Q: What surface does this nanobody cover on its target, a CBM2 domain-containing protein from Lachnospiraceae?

The target sequence is: MKPSVAPSVAPSVAPSVAPSAEPSVAPVSGVTCKYKVVSDWGSSFQGEIVVTNNSGKTLNGWTLTCDYNCQITSLWNALFVGQTGTKVTVKNPSWDANLADGQSVTISFIASGTDKSAPTNMIVK

The starting nanobody is: QVQLVESGGGLVQPGRSLRLSCAASGYTISDGFLAWYRQAPGKQRELVASINDGGNTFYADSVKGRFTISRDNGKNTVYLQMNSLKPEDTAVYYCNVMNRNYWGQGTQVTVSS

Predicted starting complex, target first:
């Protein structure tokens, strides 16, 4: 995080595209995701997912999918593609598609509800 | 266009109190998700306290019972009351509007004999 005024990512665009049945892209080996709850206000909370690329190569565009029990109501530092039921899709921010080997991005969000359980099936492609 | 200006930092002895202020312009704080973060030398920035749009608060374990986050909508200002200060509270303190990712420039707090 930066202490100064930094270029802000615009609020996530609401999903307007139905999920497609595209040929699957294999998950990238060596990419890890780490979840934590940063603030807990009871019926809403702030969460983070830190994506770290240790794959040995630069990702040129990336997409995270996962199953998550709470509704994400705001998300920043990445593009919120959408949430259908539990299925969440997030991709690299529009201004930075590359994630170099050894680098991380912190996806930050606000969720409604009380279920602090981590997302499952977190896959980066 | 949005500015967050922190003030109220300084050098104090352990056990004393300070109140930090964060005056916002270009953004109305009354319905915001607001936070104070701090960063000590050589450490990652960490959450200290936050307040959601409904007024519910959260505190890091290290400051519970000593620090209080509040806001004054009439002054468009968020506060951090810091009581019983300890040397480990020494850091630059930053005001943050979370869901807009707005940050202030920070104010230094130093707790030292």
């Amino acid at each position: 995080m930066k202490p100064s005024v930094a270029p802000s990512v615009a609020p996530s665009v609401a999903p307007s595209v139905a999920p497609s049945a595209e040929p699957s892209v294999a998950p990238v080996s060596g990419v890890t995701c780490k979840y934590k709850v940063v603030s807990d206000w009871g019926s809403s909370f702030q969460g983070e997912i830190v994506v770290t690329n240790n794959s040995g190569k630069t990702l040129n565009g990336w997409t995270l999918t996962c199953d998550y029990n709470c509704q994400i109501t705001s998300l920043w530092n990445a593009l919120f593609v959408g949430q259908t039921g539990t299925k969440v899709t997030v991709k690299n921010p529009s201004w930075d598609a590359n994630l170099a080997d050894g680098q991380s991005v912190t996806i930050s969000f606000i969720a409604s509800g009380t279920d602090k359980s981590a997302p499952t099936n977190m896959i980066v492609k | 266009q949005v500015q967050l200006v922190e003030s109220g930092g300084g050098l104090v002895q352990p056990g004393r109190s300070l109140r930090l202020s964060c005056a916002a312009s270009g953004y109305t704080i009354s319905d915001g998700f607001l936070a104070w973060y701090r960063q000590a030398p050589g450490k990652q920035r960490e959450l200290v306290a936050s307040i959601n749009d409904g007024g519910n608060t959260f505190y890091a374990d290290s400051v519970k019972g000593r620090f209080t986050i509040s806001r004054d909508n009439g002054k468009n200002t968020v506060y951090l009351q810091m009581n019983s200060l300890k040397p480990e509270d020494t850091a630059v303190y930053y005001c943050n509007v979370m869901n807009r990712n707005y940050w202030g420039q920070g104010t230094q707090v130093t707790v030292s004999s």

A: It covers a patch of strands and adjoining loops that presents two tryptophans, W41 and W76. Binder residues F33, S50, N52 and N56 gather around target W41, binder N99 and N101 lie against target W76, and binder M98 bridges the two. Numbering runs sequentially along each chain, without an antibody scheme. All structures and binding effects here are predictions, not experimental findings.

Q: With the starting design as the reference, how does N101P change affinity?

A: It probably lowers it sharply. N101, in CDR3, rests on target W76 and hydrogen-bonds to target N77. Proline lacks the amide and restricts the backbone, either of which could explain why the variant has no reliable predicted placement.

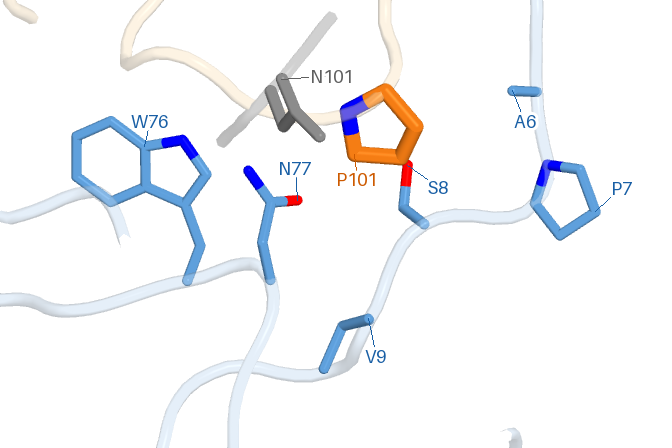
N101P on the reference pose, with the old side chain gray, the new one orange and target residues, including W76 and N77, blue. Throughout, dashed lines are the polar contacts of just the one model drawn; the text follows the consensus of the predictions, so the two can differ.

Q: What happens to affinity when N101S is introduced?

A: Predicted affinity falls steeply, and the binding arrangement becomes uncertain. Serine is polar too, but it may be too short to reach target N77 while covering W76.

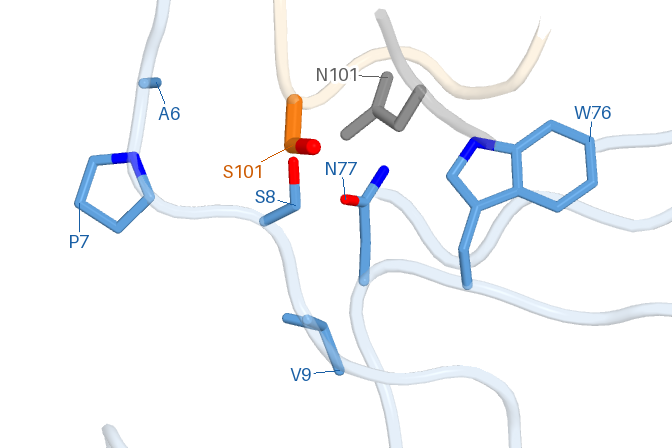
N101S on the reference pose, near target W76 and N77.

Q: I'm tempted to drop F58I. Would I miss a better binder?

A: No, predicted binding declines greatly. The ring of F58, in CDR2, lies along target strand residues S39 and D40. Branched isoleucine presumably cannot supply that flat surface, and no convincing complex emerges.

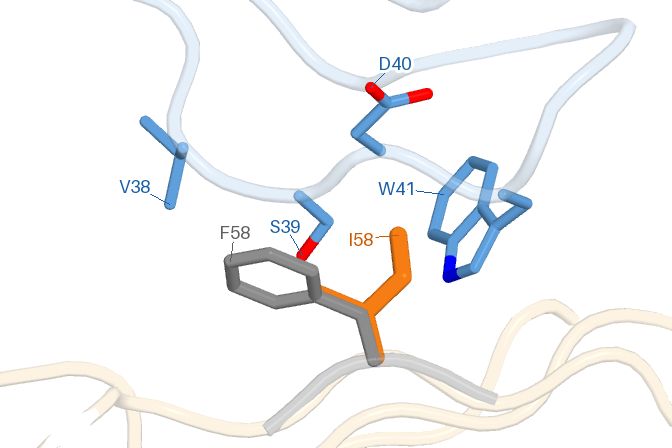
F58I on the reference pose, beside target V38 through W41.

Q: How does T57D change affinity?

A: It probably lowers it a great deal, leaving the binder's placement in doubt. T57, in CDR2, only grazes target D40 and W41, so its contacts do not explain so large a loss.

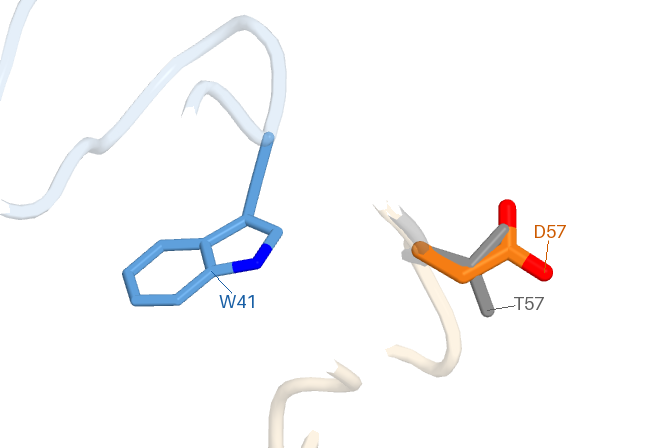
T57D on the reference pose, near target W41.

Q: What happens with the uncharged swap T57N?

A: Affinity is again predicted to fall steeply, with no dependable complex. Asparagine resembles aspartate without the charge, so repulsion from target D40 cannot account for both results.

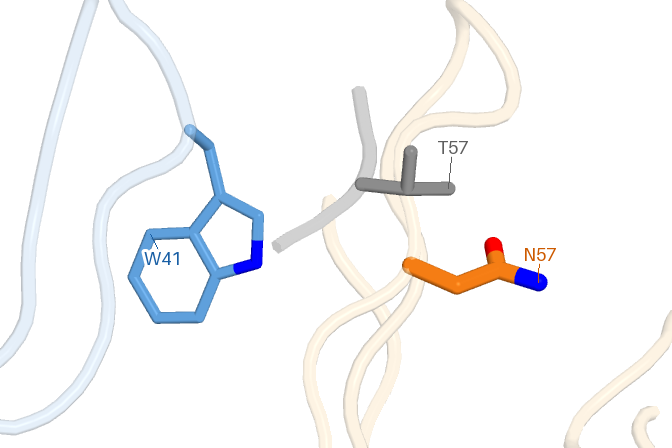
T57N with target W41.

Q: Would skipping T57I mean missing a better binder?

A: No, modelled binding is far weaker and the placement unclear. Isoleucine keeps threonine's branching but loses its hydroxyl. All three swaps remove that group, so it may help shape this part of the binder, though that is only an inference.

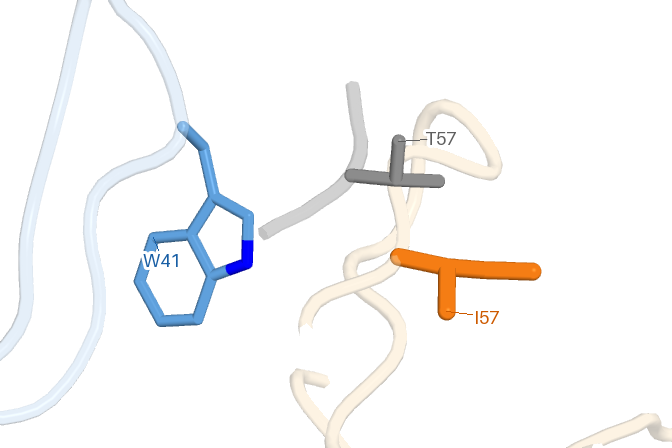
T57I with target W41.

Q: How does F58L affect affinity?

A: It probably lowers it sharply. Leucine is hydrophobic, yet like isoleucine it yields no trustworthy complex. This suggests that the stretch at target S39 and D40 suits an aromatic ring in particular.

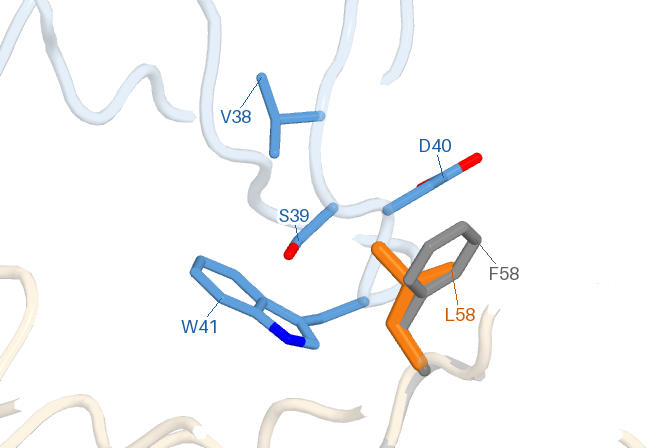
F58L on the reference pose, beside target V38 through W41.

Q: What happens when N99M is introduced?

A: Predicted affinity falls a long way. N99, in CDR3, sits against target W76. Methionine often pairs well with tryptophan, but here the binder finds no clear position, perhaps because the site needs something short and polar.

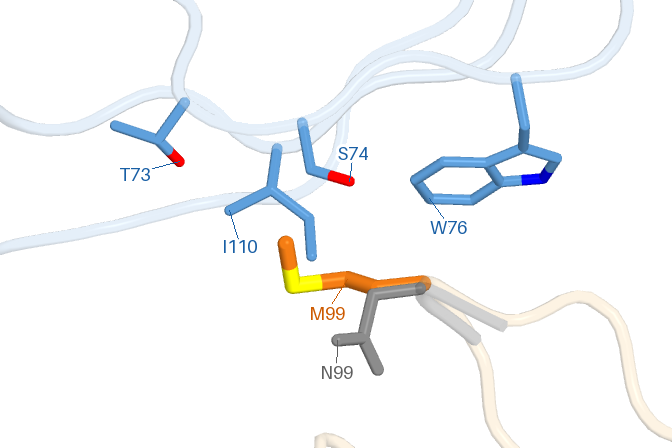
N99M on the reference pose, near target S74, W76 and I110.

Q: I'm tempted to leave out D31N. Would I miss a better binder?

A: Yes, keep it; it is predicted to bind better and becomes the reference. Neither aspartate nor asparagine at this CDR1 position keeps steady contact with the target, but binder M98 gains packing against target Q46. Removing the negative charge may act indirectly, through loop shape or electrostatics; the contacts do not settle how.

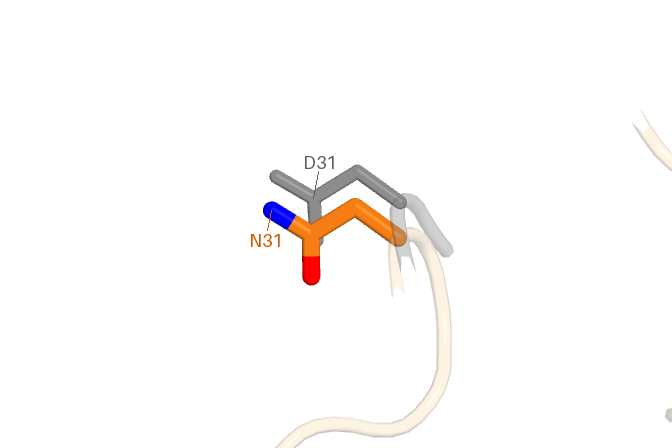
D31N, with no target residue close enough to be drawn.

Q: With D31N carried forward, how does S50A change affinity?

A: It probably lowers it greatly. S50, in CDR2, hydrogen-bonds to target S39 and W41 and nestles against that tryptophan. Alanine removes just the hydroxyl, yet the complex becomes uncertain, which points to the value of those hydrogen bonds.

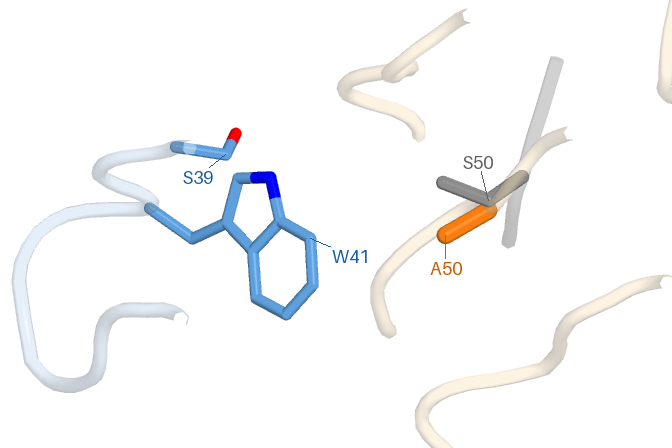
S50A with target S39 and W41.

Q: What happens with S50I?

A: Computed affinity falls steeply, with no credible placement. Isoleucine also lacks the hydroxyl, and its extra hydrophobic surface apparently does not compensate. It may crowd target W41 as well.

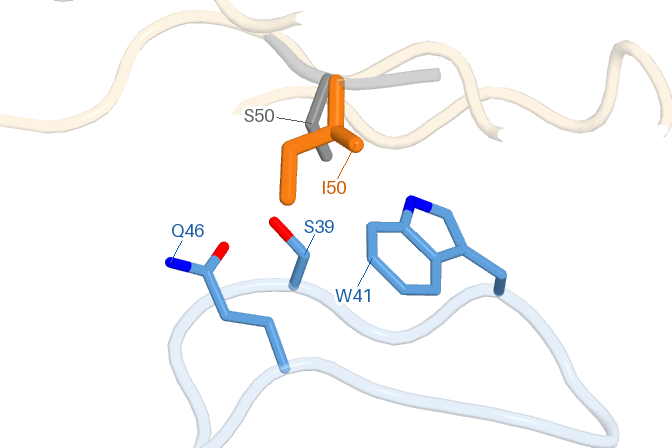
S50I on the reference pose, near target S39, W41 and Q46.

Q: Would dropping N52Y cost me a better binder?

A: No, binding is expected to decline severely. N52, in CDR2, touches target W41 and hydrogen-bonds to target S44. The tyrosine variant cannot be placed reliably, plausibly because its ring is too large to fit there and preserve that bond.

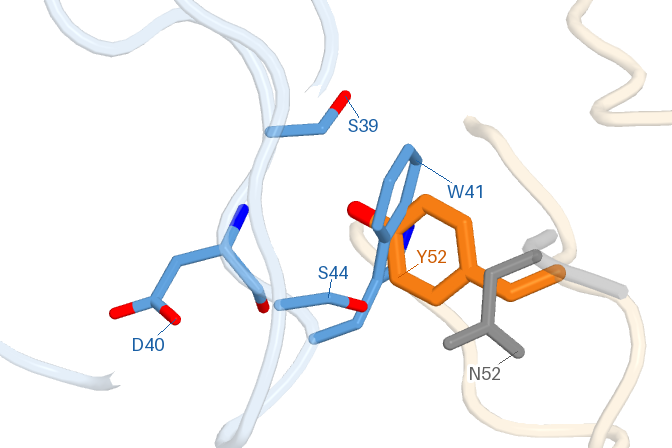
N52Y on the reference pose, near target S39, D40, W41 and S44.

Q: How does F58Y change affinity?

A: It probably lowers it, though less drastically than the earlier swaps here. In the current reference, F58 contacts target V38, S39 and D40. Tyrosine keeps the latter two but loses V38, and the hydrogen bond from binder framework residue Y37 to target Q46 also disappears. The ring seems to preserve the binding arrangement, while the added hydroxyl may shift it.

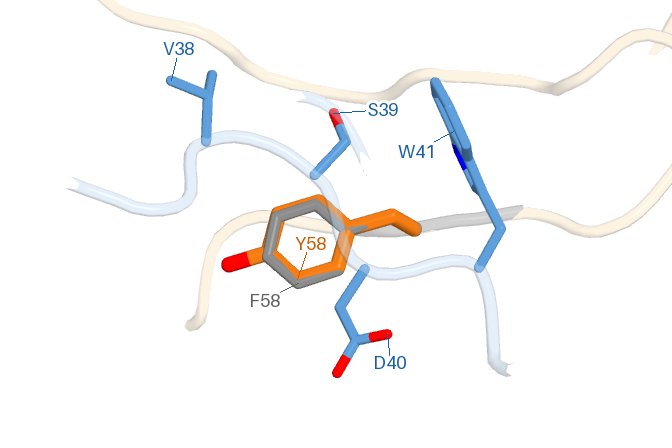
F58Y beside target V38 through W41.

Q: What happens when N52W is introduced?

A: Predicted affinity falls sharply. Tryptophan could in principle stack on target W41, but no well-defined complex results. As with tyrosine, bulk seems a poor exchange for a compact amide that reaches target S44.

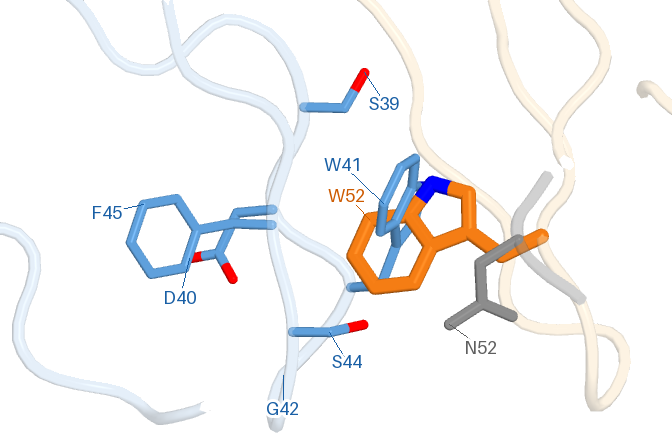
N52W on the reference pose, near target residues including W41 and S44.

Q: I'm inclined to drop F33H. Would I miss a better binder?

A: No, modelled binding is much weaker. F33, in CDR1, presses against target W41 and I110, a hydrophobic pair. Histidine keeps a ring but is smaller and more polar, which may be why the binder's position becomes uncertain.

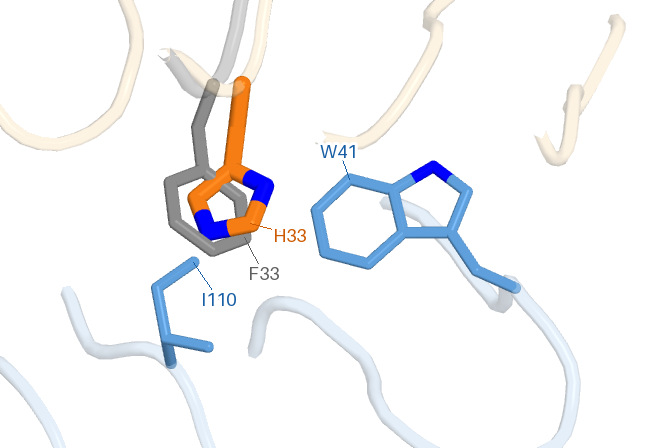
F33H with target W41 and I110.

Q: How does N101V affect affinity?

A: It probably lowers it greatly, leaving no dependable placement. Valine's side chain cannot hydrogen-bond to target N77. Together with proline and serine, it suggests that this position needs both the reach and the polarity of asparagine.

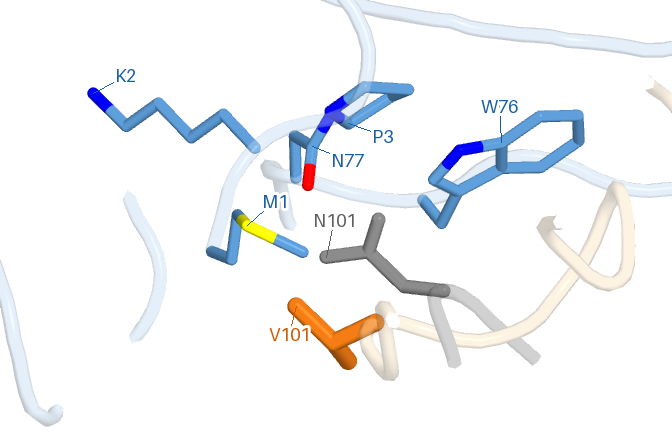
N101V on the reference pose, near target residues including W76 and N77.

Q: What happens when N99D is introduced?

A: Predicted affinity rises, and this variant becomes the reference. Just before the swap, N99 lies against target W76 and I110, and aspartate keeps those contacts. Unlike methionine, it has almost the same shape as asparagine, which likely preserves the fit. The new charge may help, but the unchanged contacts do not explain the gain.

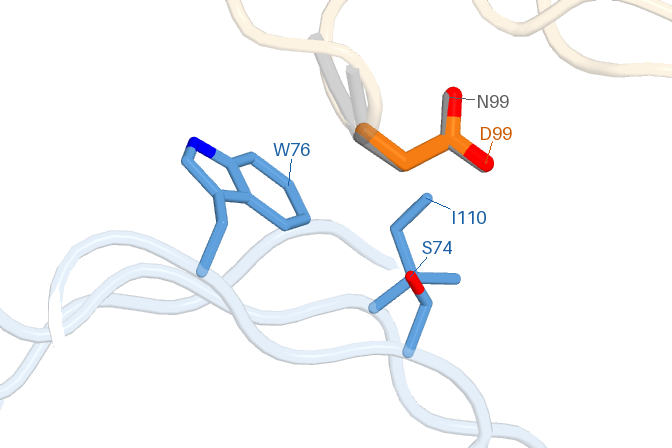
N99D with target S74, W76 and I110.

Q: With D31N+N99D in place, would omitting F33L mean missing a better binder?

A: No, expected binding declines steeply and the complex is poorly defined. Leucine offers target W41 and I110 hydrophobicity without a ring, whereas histidine offers a polar ring. The site appears to want phenylalanine's combination of flatness and nonpolar surface.

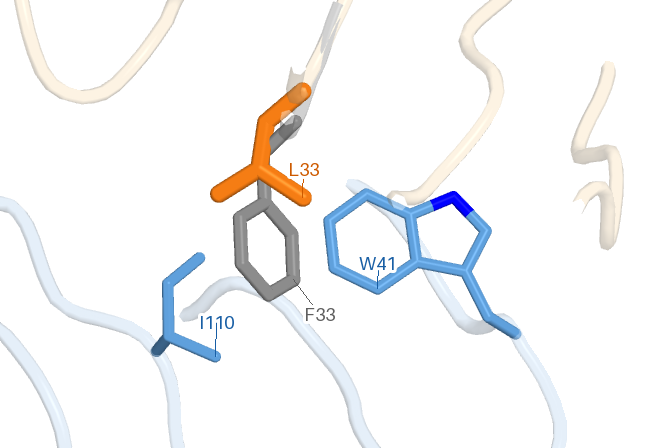
F33L with target W41 and I110.

Q: How does N52R change affinity?

A: It probably lowers it sharply. Arginine can lay its positive charge over a tryptophan such as target W41, but here no reliable arrangement appears. Like the aromatic replacements, it is likely too large to reproduce asparagine's fit against target S44.

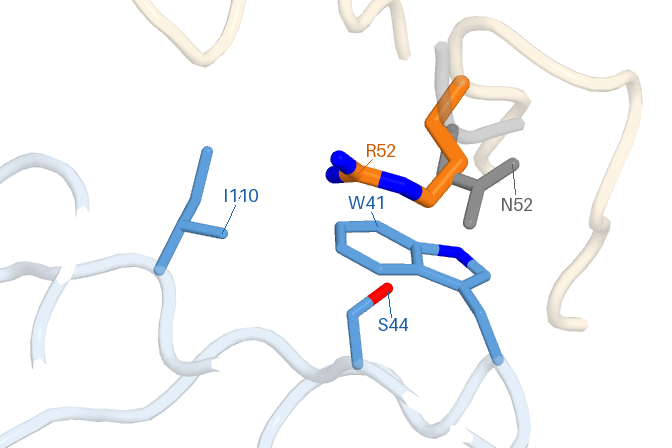
N52R on the reference pose, near target W41, S44 and I110.

Q: Which design comes out best overall?

A: D31N+N99D, which is predicted to bind far better than the starting nanobody and has a confidently modelled interface.

Its sequence is: QVQLVESGGGLVQPGRSLRLSCAASGYTISNGFLAWYRQAPGKQRELVASINDGGNTFYADSVKGRFTISRDNGKNTVYLQMNSLKPEDTAVYYCNVMDRNYWGQGTQVTVSS

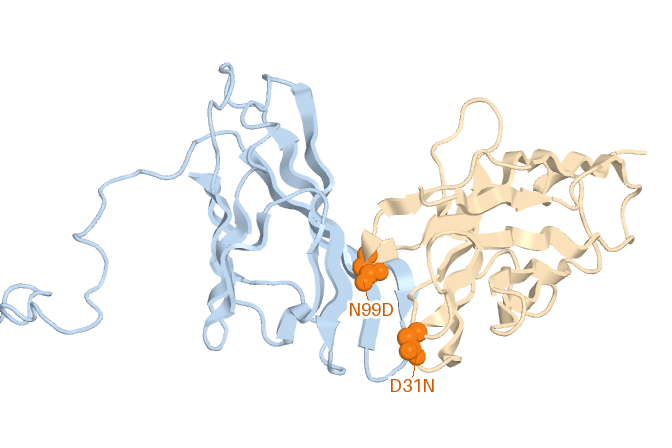
The whole final complex, with the target pale blue, the binder pale orange and the side chains changed by D31N+N99D as orange spheres.

Q: So what does this target want from a binder?

A: The predictions favor a close fit around both tryptophans. At target W41, they favor a nonpolar aromatic ring at binder position 33 and compact hydrogen-bonding residues, S50 and N52. Along target V38 through D40, binder F58 does better than aliphatic side chains or tyrosine.

At target W76, they favor a short polar residue at binder position 99, preferably aspartate, and binder N101 to reach target N77. In the final model, binder M98 spans target W41, Q46 and W76 and makes a backbone hydrogen bond to W76. Binder Y37, L47 and N56 meet target Q46, V38 and W41 respectively, though no swap tests them or M98.

Outside the main contacts, the predictions favor asparagine over aspartate at binder position 31 and keeping T57. They argue against bulk at binder positions 52 and 99, removing the polar groups at 50 and 101, and replacing phenylalanine at 33 or 58.